# Designing a minibinder against a DUF1878 domain-containing protein

The target is a DUF1878 domain-containing protein from Bacillota.

Target sequence: MDSREQITRLENEVRELKTTLEELEFRQDLIFHDSPVNRIIYEYKVTKQQYDKVMDLMDQYREKIENNEKVSHGVFEQKIYDLIPQQSGNYHFVEFLAAAFKEENRWEEVFLTLYSDMPKFKNLKERG

Starting binder sequence: MSEESAEEAFEAVEKALRRYLRGIIKDSELLQWLRYAFRQLANNPNLSPEVRERAREAVRLAEEGRIEELREEAESLLKDAKRRQ

In silico complex, binder last:
């Protein structure tokens, strides 16, 4: 192995260690700043990058709702599964996450639009 | 590679500020997400020493919870970055 190959391998290893440290810091931040959303993110092992993309998706759905575009929880759930493959098919996770956002007054209209007509969530719309 | 990383970090700064302005994230989350983004900028060898030092100071502001100073520095740094384009 020549010196250039060794340097490249070391650079890759350092990059991987930095990524690992950043993710550990993120998980520690979720514990320290306990909240309904952060609890779900931590418990379901959502990474920093995945959480960032979830927030982008919530913004996109807010925009769709504001523009009177039809939305469905099934399509929304599939988009979440594509972003967080380790939770693919886990519809309870998606429901808990969206409900947690509503509880924190973050994108609450997205949860209400997607889920309030389902029998198990009908009371949330009435309570307001 | 490093150029893309800097662009991603500047975008992360702008996104955190936008989310904060809209009330979607709170003080602690702004400090958290700006700390992440500014650390990436501080460690980017393709950025000028001046920009890297400003990024390091922003990390310290976030660690110390100095949110108003951090917001001002983040906004100033974004404005300066756009003018260089």
């Amino acid at each position: 192995m020549d010196s250039r190959e060794q340097i490249t391998r070391l650079e890759n290893e350092v990059r991987e260690l930095k990524t690992t440290l950043e993710e550990l810091e993120f998980r520690q931040d979720l514990i320290f700043h306990d909240s309904p959303v952060n609890r779900i993110i931590y418990e379901y092992k959502v990474t920093k990058q995945q959480y960032d993309k979830v927030m982008d998706l919530m913004d996109q759905y807010r925009e769709k709702i504001e523009n009177n575009e039809k939305v469905s929880h099934g399509v929304f759930e599939q988009k979440i599964y594509d972003l967080i493959p380790q939770q693919s098919g886990n519809y309870h996770f998606v429901e808990f996450l969206a409900a947690a956002f509503k509880e924190e007054n973050r994108w609450e209209e997205v949860f209400l639009t997607l889920y309030s007509d389902m029998p198990k969530f009908k009371n949330l719309k009435e309570r307001g | 590679m490093s150029e893309e990383s800097a662009e991603e970090a500047f975008e992360a700064v702008e996104k955190a500020l936008r989310r904060y302005l809209r009330g979607i994230i709170k003080d602690s989350e702004l400090l958290q997400w700006l700390r992440y983004a500014f650390r990436q900028l501080a460690n980017n060898p393709n950025l000028s020493p001046e920009v890297r030092e400003r990024a390091r100071e922003a990390v310290r502001l976030a660690e110390e919870g100095r949110i108003e100073e951090l917001r001002e520095e983040a906004e100033s740094l974004l404005k300066d970055a756009k003018r260089r384009q």

All structures and effects described here come from computational prediction, with no measurement of binding.

## Arginines of the first helix

Round 1 makes the replacement R22F in the binder's first helix, where Arg22 only grazes the target's Asp59. Predicted affinity falls sharply, and the starting design remains the running best. The variant cannot be placed reliably on the target. So marginal a contact does not explain the loss, although a hydrophobic ring may be a poor substitute for a positive charge beside an aspartate.

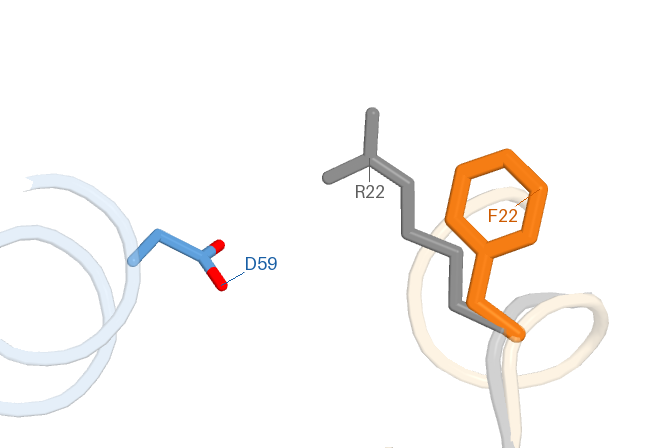
R22F is overlaid on the earlier design's pose near target Asp59, with the old side chain in gray, the new one in orange and target residues in blue. Dashes in these pictures mark polar contacts in a single prediction; the text counts only contacts that most of the models share.

Round 2 tests R19M. Binder Arg19 forms salt bridges with target Asp52 and Asp56, hydrogen-bonds to the Asp52 backbone and rests against Met55. The replacement is predicted to impair binding severely and is dropped. No dependable binding arrangement emerges. Methionine is long and flexible but uncharged, which suggests that this acidic patch needs the charged, hydrogen-bonding tip of arginine.

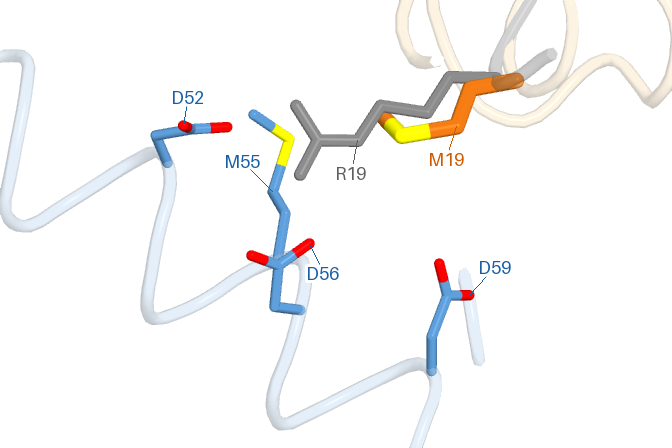
R19M is overlaid on the earlier design's pose, with target Asp52, Met55, Asp56 and Asp59.

## The face of the second helix

Round 3 introduces S28E in the binder's second helix, where Ser28 lies against target His33. Predicted affinity is essentially unchanged, so serine stays. Glutamate touches the same histidine, and its charge finds no new partner.

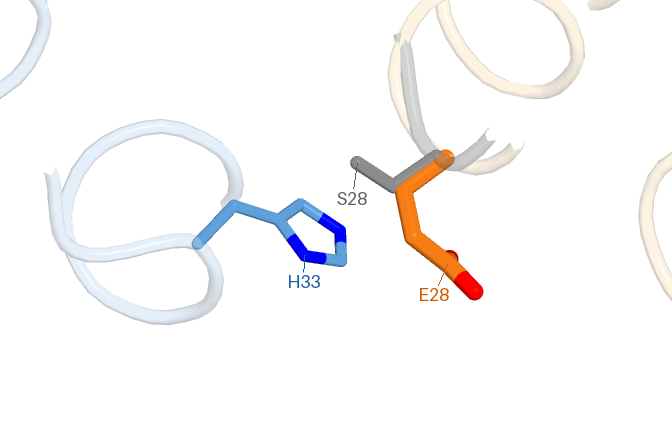
S28E is shown beside target His33.

In round 4 the replacement is W33V. Binder Trp33 spreads across target Lys48, Tyr51, Asp52 and Met55. Predicted affinity decreases, and tryptophan is retained. Valine makes no lasting contact with the target, probably because it is too short.

Neighboring contacts shift too. Binder Lys15 and Arg19 lose their salt bridges to target Asp52, while Arg19 gains contacts with target Asp59 and Trp107, and binder Glu29 gains a hydrogen bond to target Tyr51. These additions apparently cannot make up for what is lost.

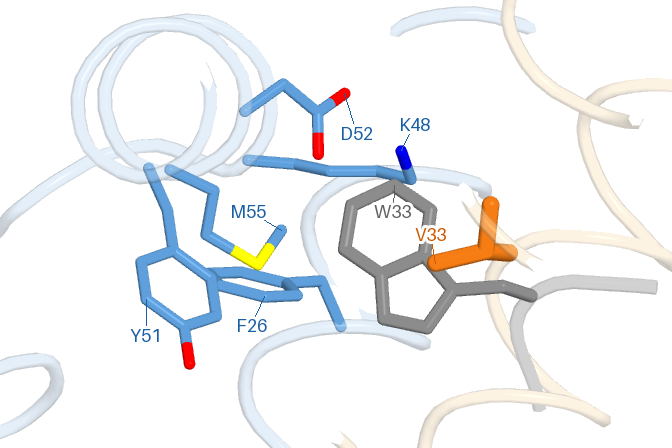
W33V is shown with target Phe26, Lys48, Tyr51, Asp52 and Met55.

Round 5 removes a hydroxyl group with Y36F. Binder Tyr36 sits against target Phe26 and Lys48 and hydrogen-bonds to Asp29. The predicted effect is neutral, leaving the running best as it is. Phenylalanine touches target Glu22, Glu25 and Lys48, and binder Glu29 again gains its bond to target Tyr51. The hydroxyl therefore seems dispensable as long as a ring remains.

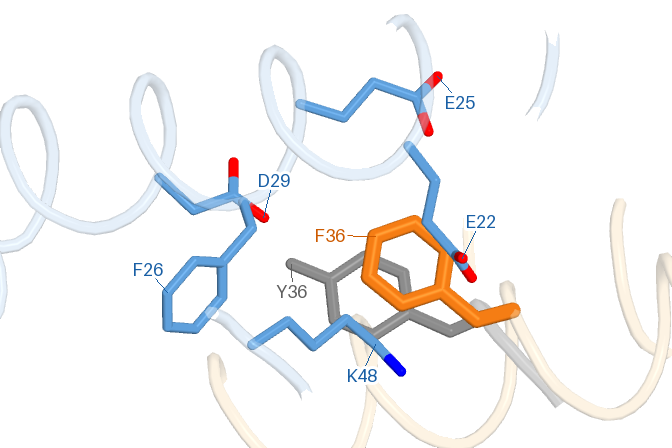
Y36F is shown with target Glu22, Glu25, Phe26, Asp29 and Lys48.

Round 6 makes Q32F, one helical turn away, where binder Gln32 leans on target Asp29. Predicted affinity rises, and this variant becomes the running best. Phe32 keeps the contact with Asp29 and also reaches target His33, while the hydrogen bond between binder Glu29 and target Tyr51 appears once more. That bond also formed in variants that did not improve, so the likelier cause of the gain is the ring, which offers a broader, more rigid packing surface than glutamine.

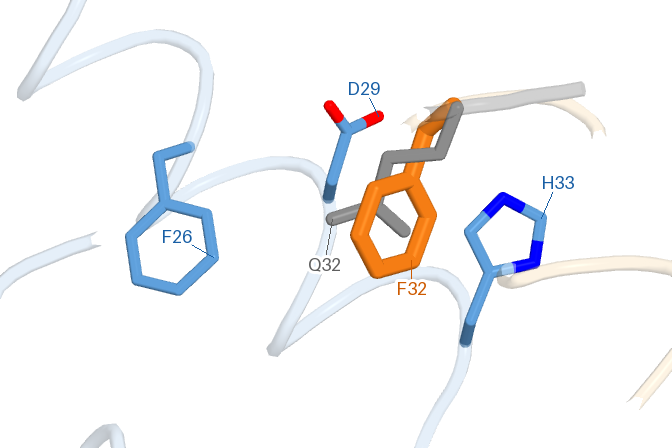
Q32F is shown with target Phe26, Asp29 and His33.

## Charged and aromatic sites across both helices

Round 7 tests R22K on the design carrying Phe32, in which binder Arg22 has no persistent target contact. Predicted affinity holds level, and arginine stays. Lysine makes no persistent contact either. Taken with R22F, this suggests that the position prefers a flexible, positive side chain, perhaps for its longer-range attraction to the acidic surface.

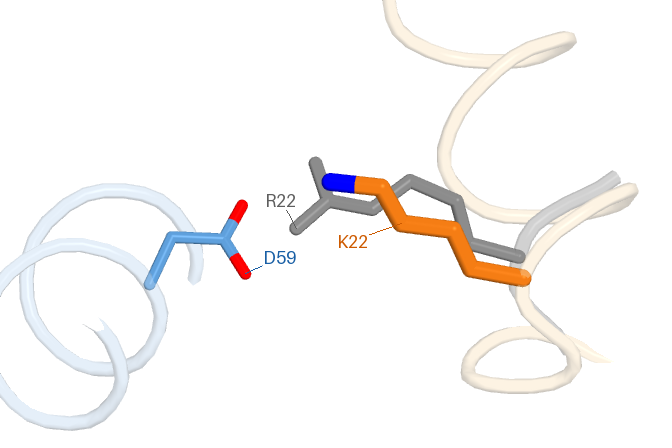
R22K is shown near target Asp59.

Round 8 makes Y36K. In the running best, binder Tyr36 contacts target Glu25, Phe26 and Lys48 and hydrogen-bonds to Asp29. The predicted effect is strongly negative, and the replacement is discarded. The model finds no convincing placement for this binder. Since phenylalanine is tolerated here, loss of the ring is a likely cause, possibly compounded by repulsion from target Lys48.

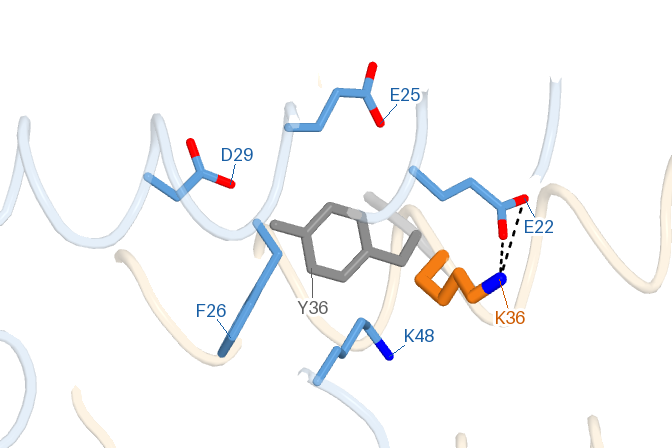
Y36K is shown with target Glu22, Glu25, Phe26, Asp29 and Lys48.

Round 9 applies W33K to the binder tryptophan that covers target Lys48, Tyr51, Asp52 and Met55. Predicted affinity falls steeply, so Trp33 stays. The lysine forms a salt bridge with target Asp52 and touches Met55, but binder Lys15 and Arg19 lose their bridges to Asp52, and Arg19 also loses its hydrogen bond to that residue's backbone. The new charge seems to compete for a partner already in use. Like valine, lysine also gives up the wide coverage of the indole ring.

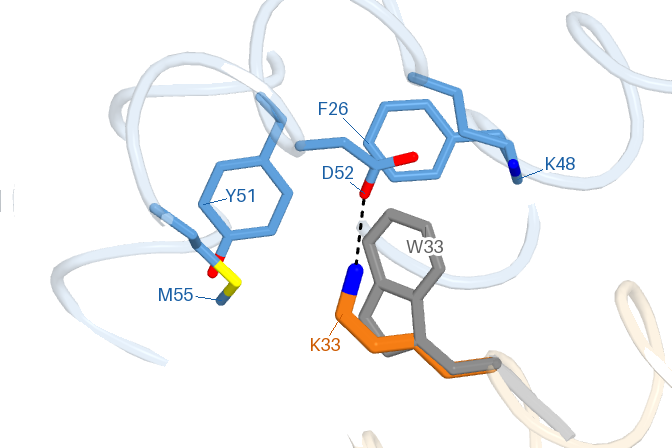
W33K is shown with target Phe26, Lys48, Tyr51, Asp52 and Met55.

Round 10 reverses a charge in the first helix with K15E. Binder Lys15 forms salt bridges with target Asp52 and Asp56. A large decrease in predicted affinity follows, and lysine is kept. No reliable complex is predicted, plausibly because attraction to these aspartates has turned into repulsion.

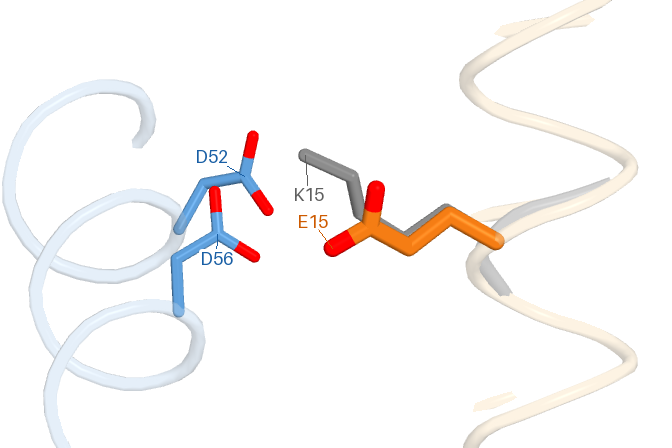
K15E is overlaid on the earlier design's pose, with target Asp52 and Asp56.

Round 11 repeats S28E, now that binder Ser28 shares target His33 with the binder's Phe32. Predicted affinity hardly moves, and the running best is unchanged. Glu28 simply takes over the histidine contact, so the neighboring ring appears to give it no new role.

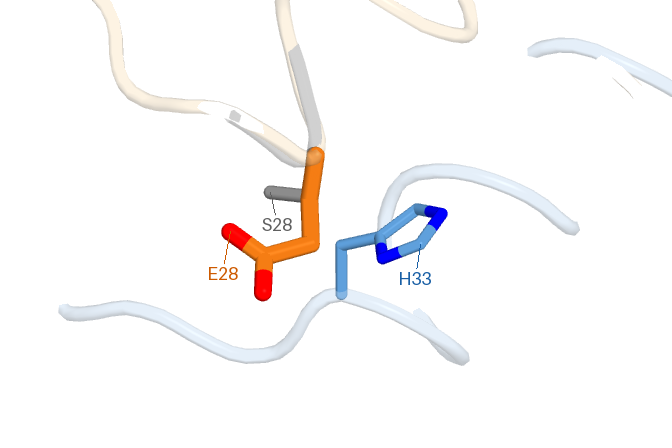
S28E is shown next to target His33.

## The connecting loop and the second helix

Round 12 introduces I24D in the loop between the binder's first and second helices. Ile24 rests on target Trp107, and its backbone hydrogen-bonds to target Arg106. The replacement is predicted to improve binding and joins Q32F in the running best.

Asp24 preserves those contacts, adds a salt bridge to target Arg62, and hydrogen-bonds to the backbone and side chain of target Trp107. Nearby, binder Lys26 bonds to the backbone of target Glu104. Binder Arg19 gives up its hydrogen bond to the target's Asp52 backbone but gains a salt bridge to Asp59 and packing against Trp107. The short carboxylate seems to suit the donors and positive charge around this target loop well enough to outweigh its closeness to the target's negative Asp59.

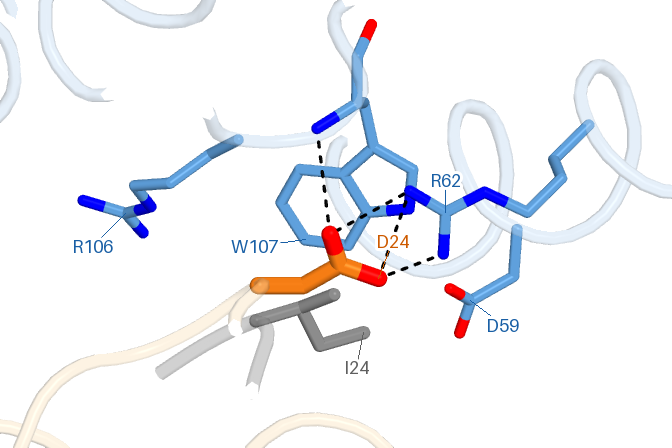
I24D is shown with target Asp59, Arg62, Arg106 and Trp107.

Round 13 tests Q40R farther along the second helix, where binder Gln40 makes no sustained contact with the target. The predicted effect is negligible, and glutamine remains. Arginine also fails to engage the target, suggesting that this position lies outside the working interface.

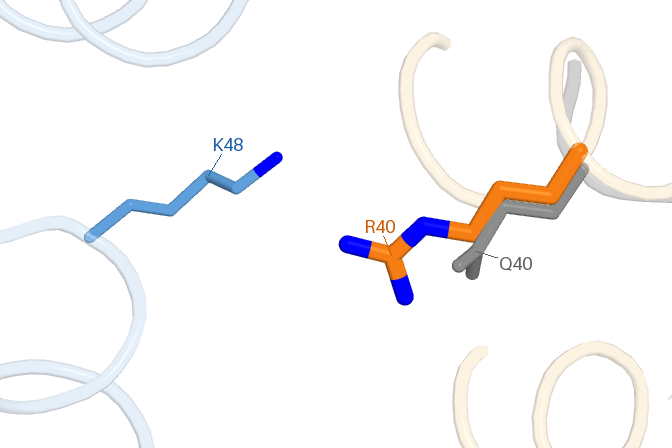
Q40R is shown near target Lys48.

Round 14 lengthens the loop's acidic side chain with D24E. Binder Asp24 pairs with target Arg62, hydrogen-bonds to Arg106 and Trp107, and lies against Trp107 and near Asp59. Predicted affinity falls, so aspartate is retained.

Glu24 keeps the salt bridge, the backbone bond to Arg106 and the packing, and is still near Asp59, but the hydrogen bonds to Trp107 disappear. Binder Arg19 reverts to its earlier contacts, and binder Arg22 is no longer close to the like charge of target Arg62. Because the charge at position 24 is the same, geometry is the probable explanation: the extra methylene group may carry the carboxylate out of line with Trp107.

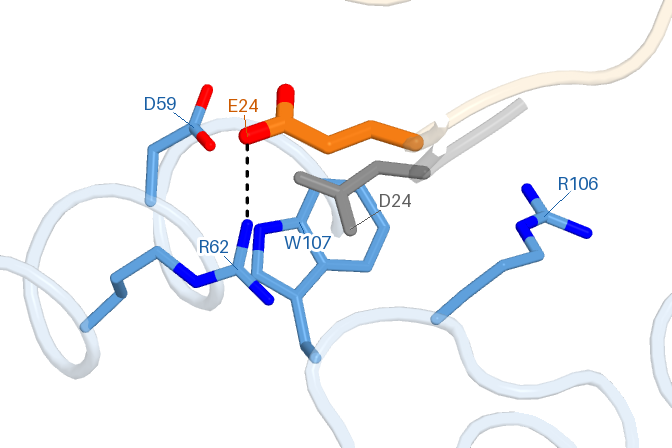
D24E is shown with target Asp59, Arg62, Arg106 and Trp107.

In round 15 the replacement is E29M. Binder Glu29 lies against target Tyr51, hydrogen-bonds to it and forms a salt bridge with target Arg106. Predicted affinity decreases greatly, and glutamate stays. Methionine merely brushes target Asn38. Binder Asp24 loses its bond to the side chain of target Trp107, and binder Lys26 loses its contacts with target Glu104 and Arg106. A new hydrogen bond from binder Tyr36 to the backbone of target Phe26 does not compensate. Glu29 may hold Arg106 in place and thereby help the binder and target loops meet.

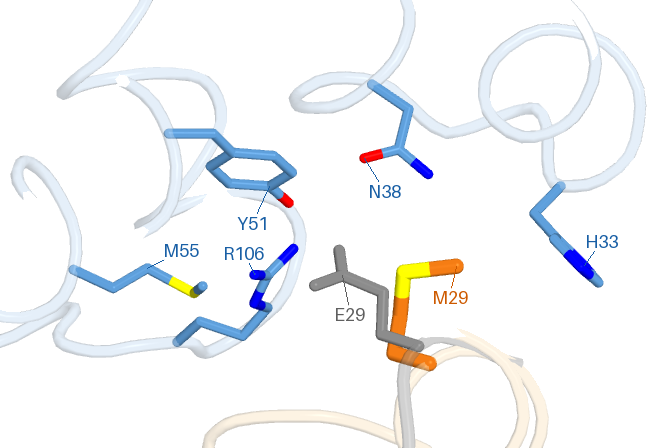
E29M is shown with target His33, Asn38, Tyr51, Met55 and Arg106.

Round 16 tries S28E with both Asp24 and Phe32 present in the binder. Ser28 still touches target His33. Predicted affinity stays about the same, and the replacement is not carried forward. Glutamate keeps the histidine contact, although binder Glu29 loses its packing against target Tyr51, and binder Phe32 and Trp33 lose theirs against target Phe26. In every background tested, the longer, charged side chain seems to offer nothing beyond serine.

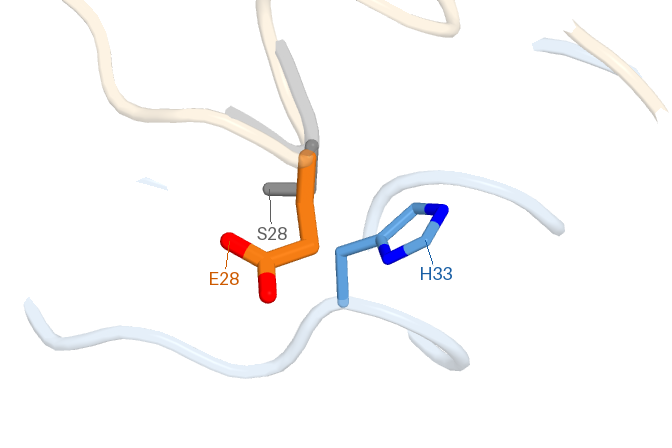
S28E is shown alongside target His33.

## The interface as a whole

The best design overall comes from round 12 and carries I24D and Q32F. Its predicted affinity is far higher than that of the starting design, and its interface is modelled with confidence.

Final binder sequence: MSEESAEEAFEAVEKALRRYLRGDIKDSELLFWLRYAFRQLANNPNLSPEVRERAREAVRLAEEGRIEELREEAESLLKDAKRRQ

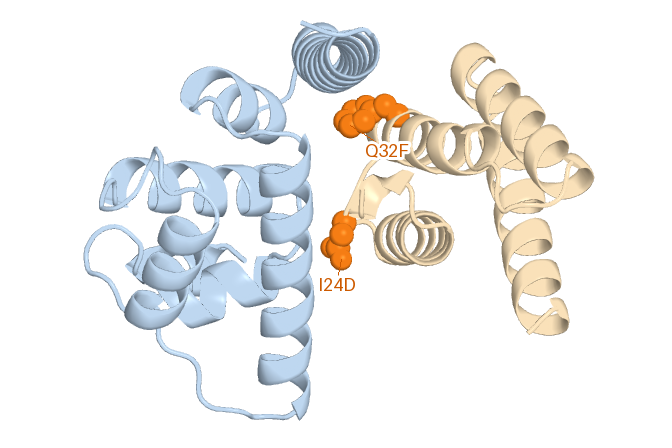
The final complex is shown with the target in pale blue, the binder in pale orange and the side chains changed by I24D and Q32F as orange spheres.

On the binder's first helix, the predictions favor positive side chains facing the target's Asp52, Asp56 and Asp59. Reversing the charge of binder Lys15 or removing that of Arg19 is very costly, and position 22 accepts arginine or lysine but not phenylalanine. Binder Arg18 also pairs with target Asp59, although its contribution is untested.

Around the loop, they favor precisely placed acids. Aspartate at binder position 24 engages target Arg62 and Trp107 and outperforms both isoleucine and glutamate. Binder Glu29 links target Tyr51 and Arg106, a role that uncharged methionine does not fill.

On the second helix, they favor an aromatic face: phenylalanine at 32, tryptophan at 33, and tyrosine or phenylalanine at 36. Together these rings cover target Phe26, His33, Lys48, Tyr51 and Met55. Binder Arg35 and Arg39, also untested, add salt bridges to the acidic patch formed by target Glu25 and Asp29, whereas the charges tried at binder positions 28 and 40 make little difference. The predictions argue against shrinking Trp33, trading Trp33 or Tyr36 for lysine even when a salt bridge results, and replacing well-paired charges with hydrophobic side chains.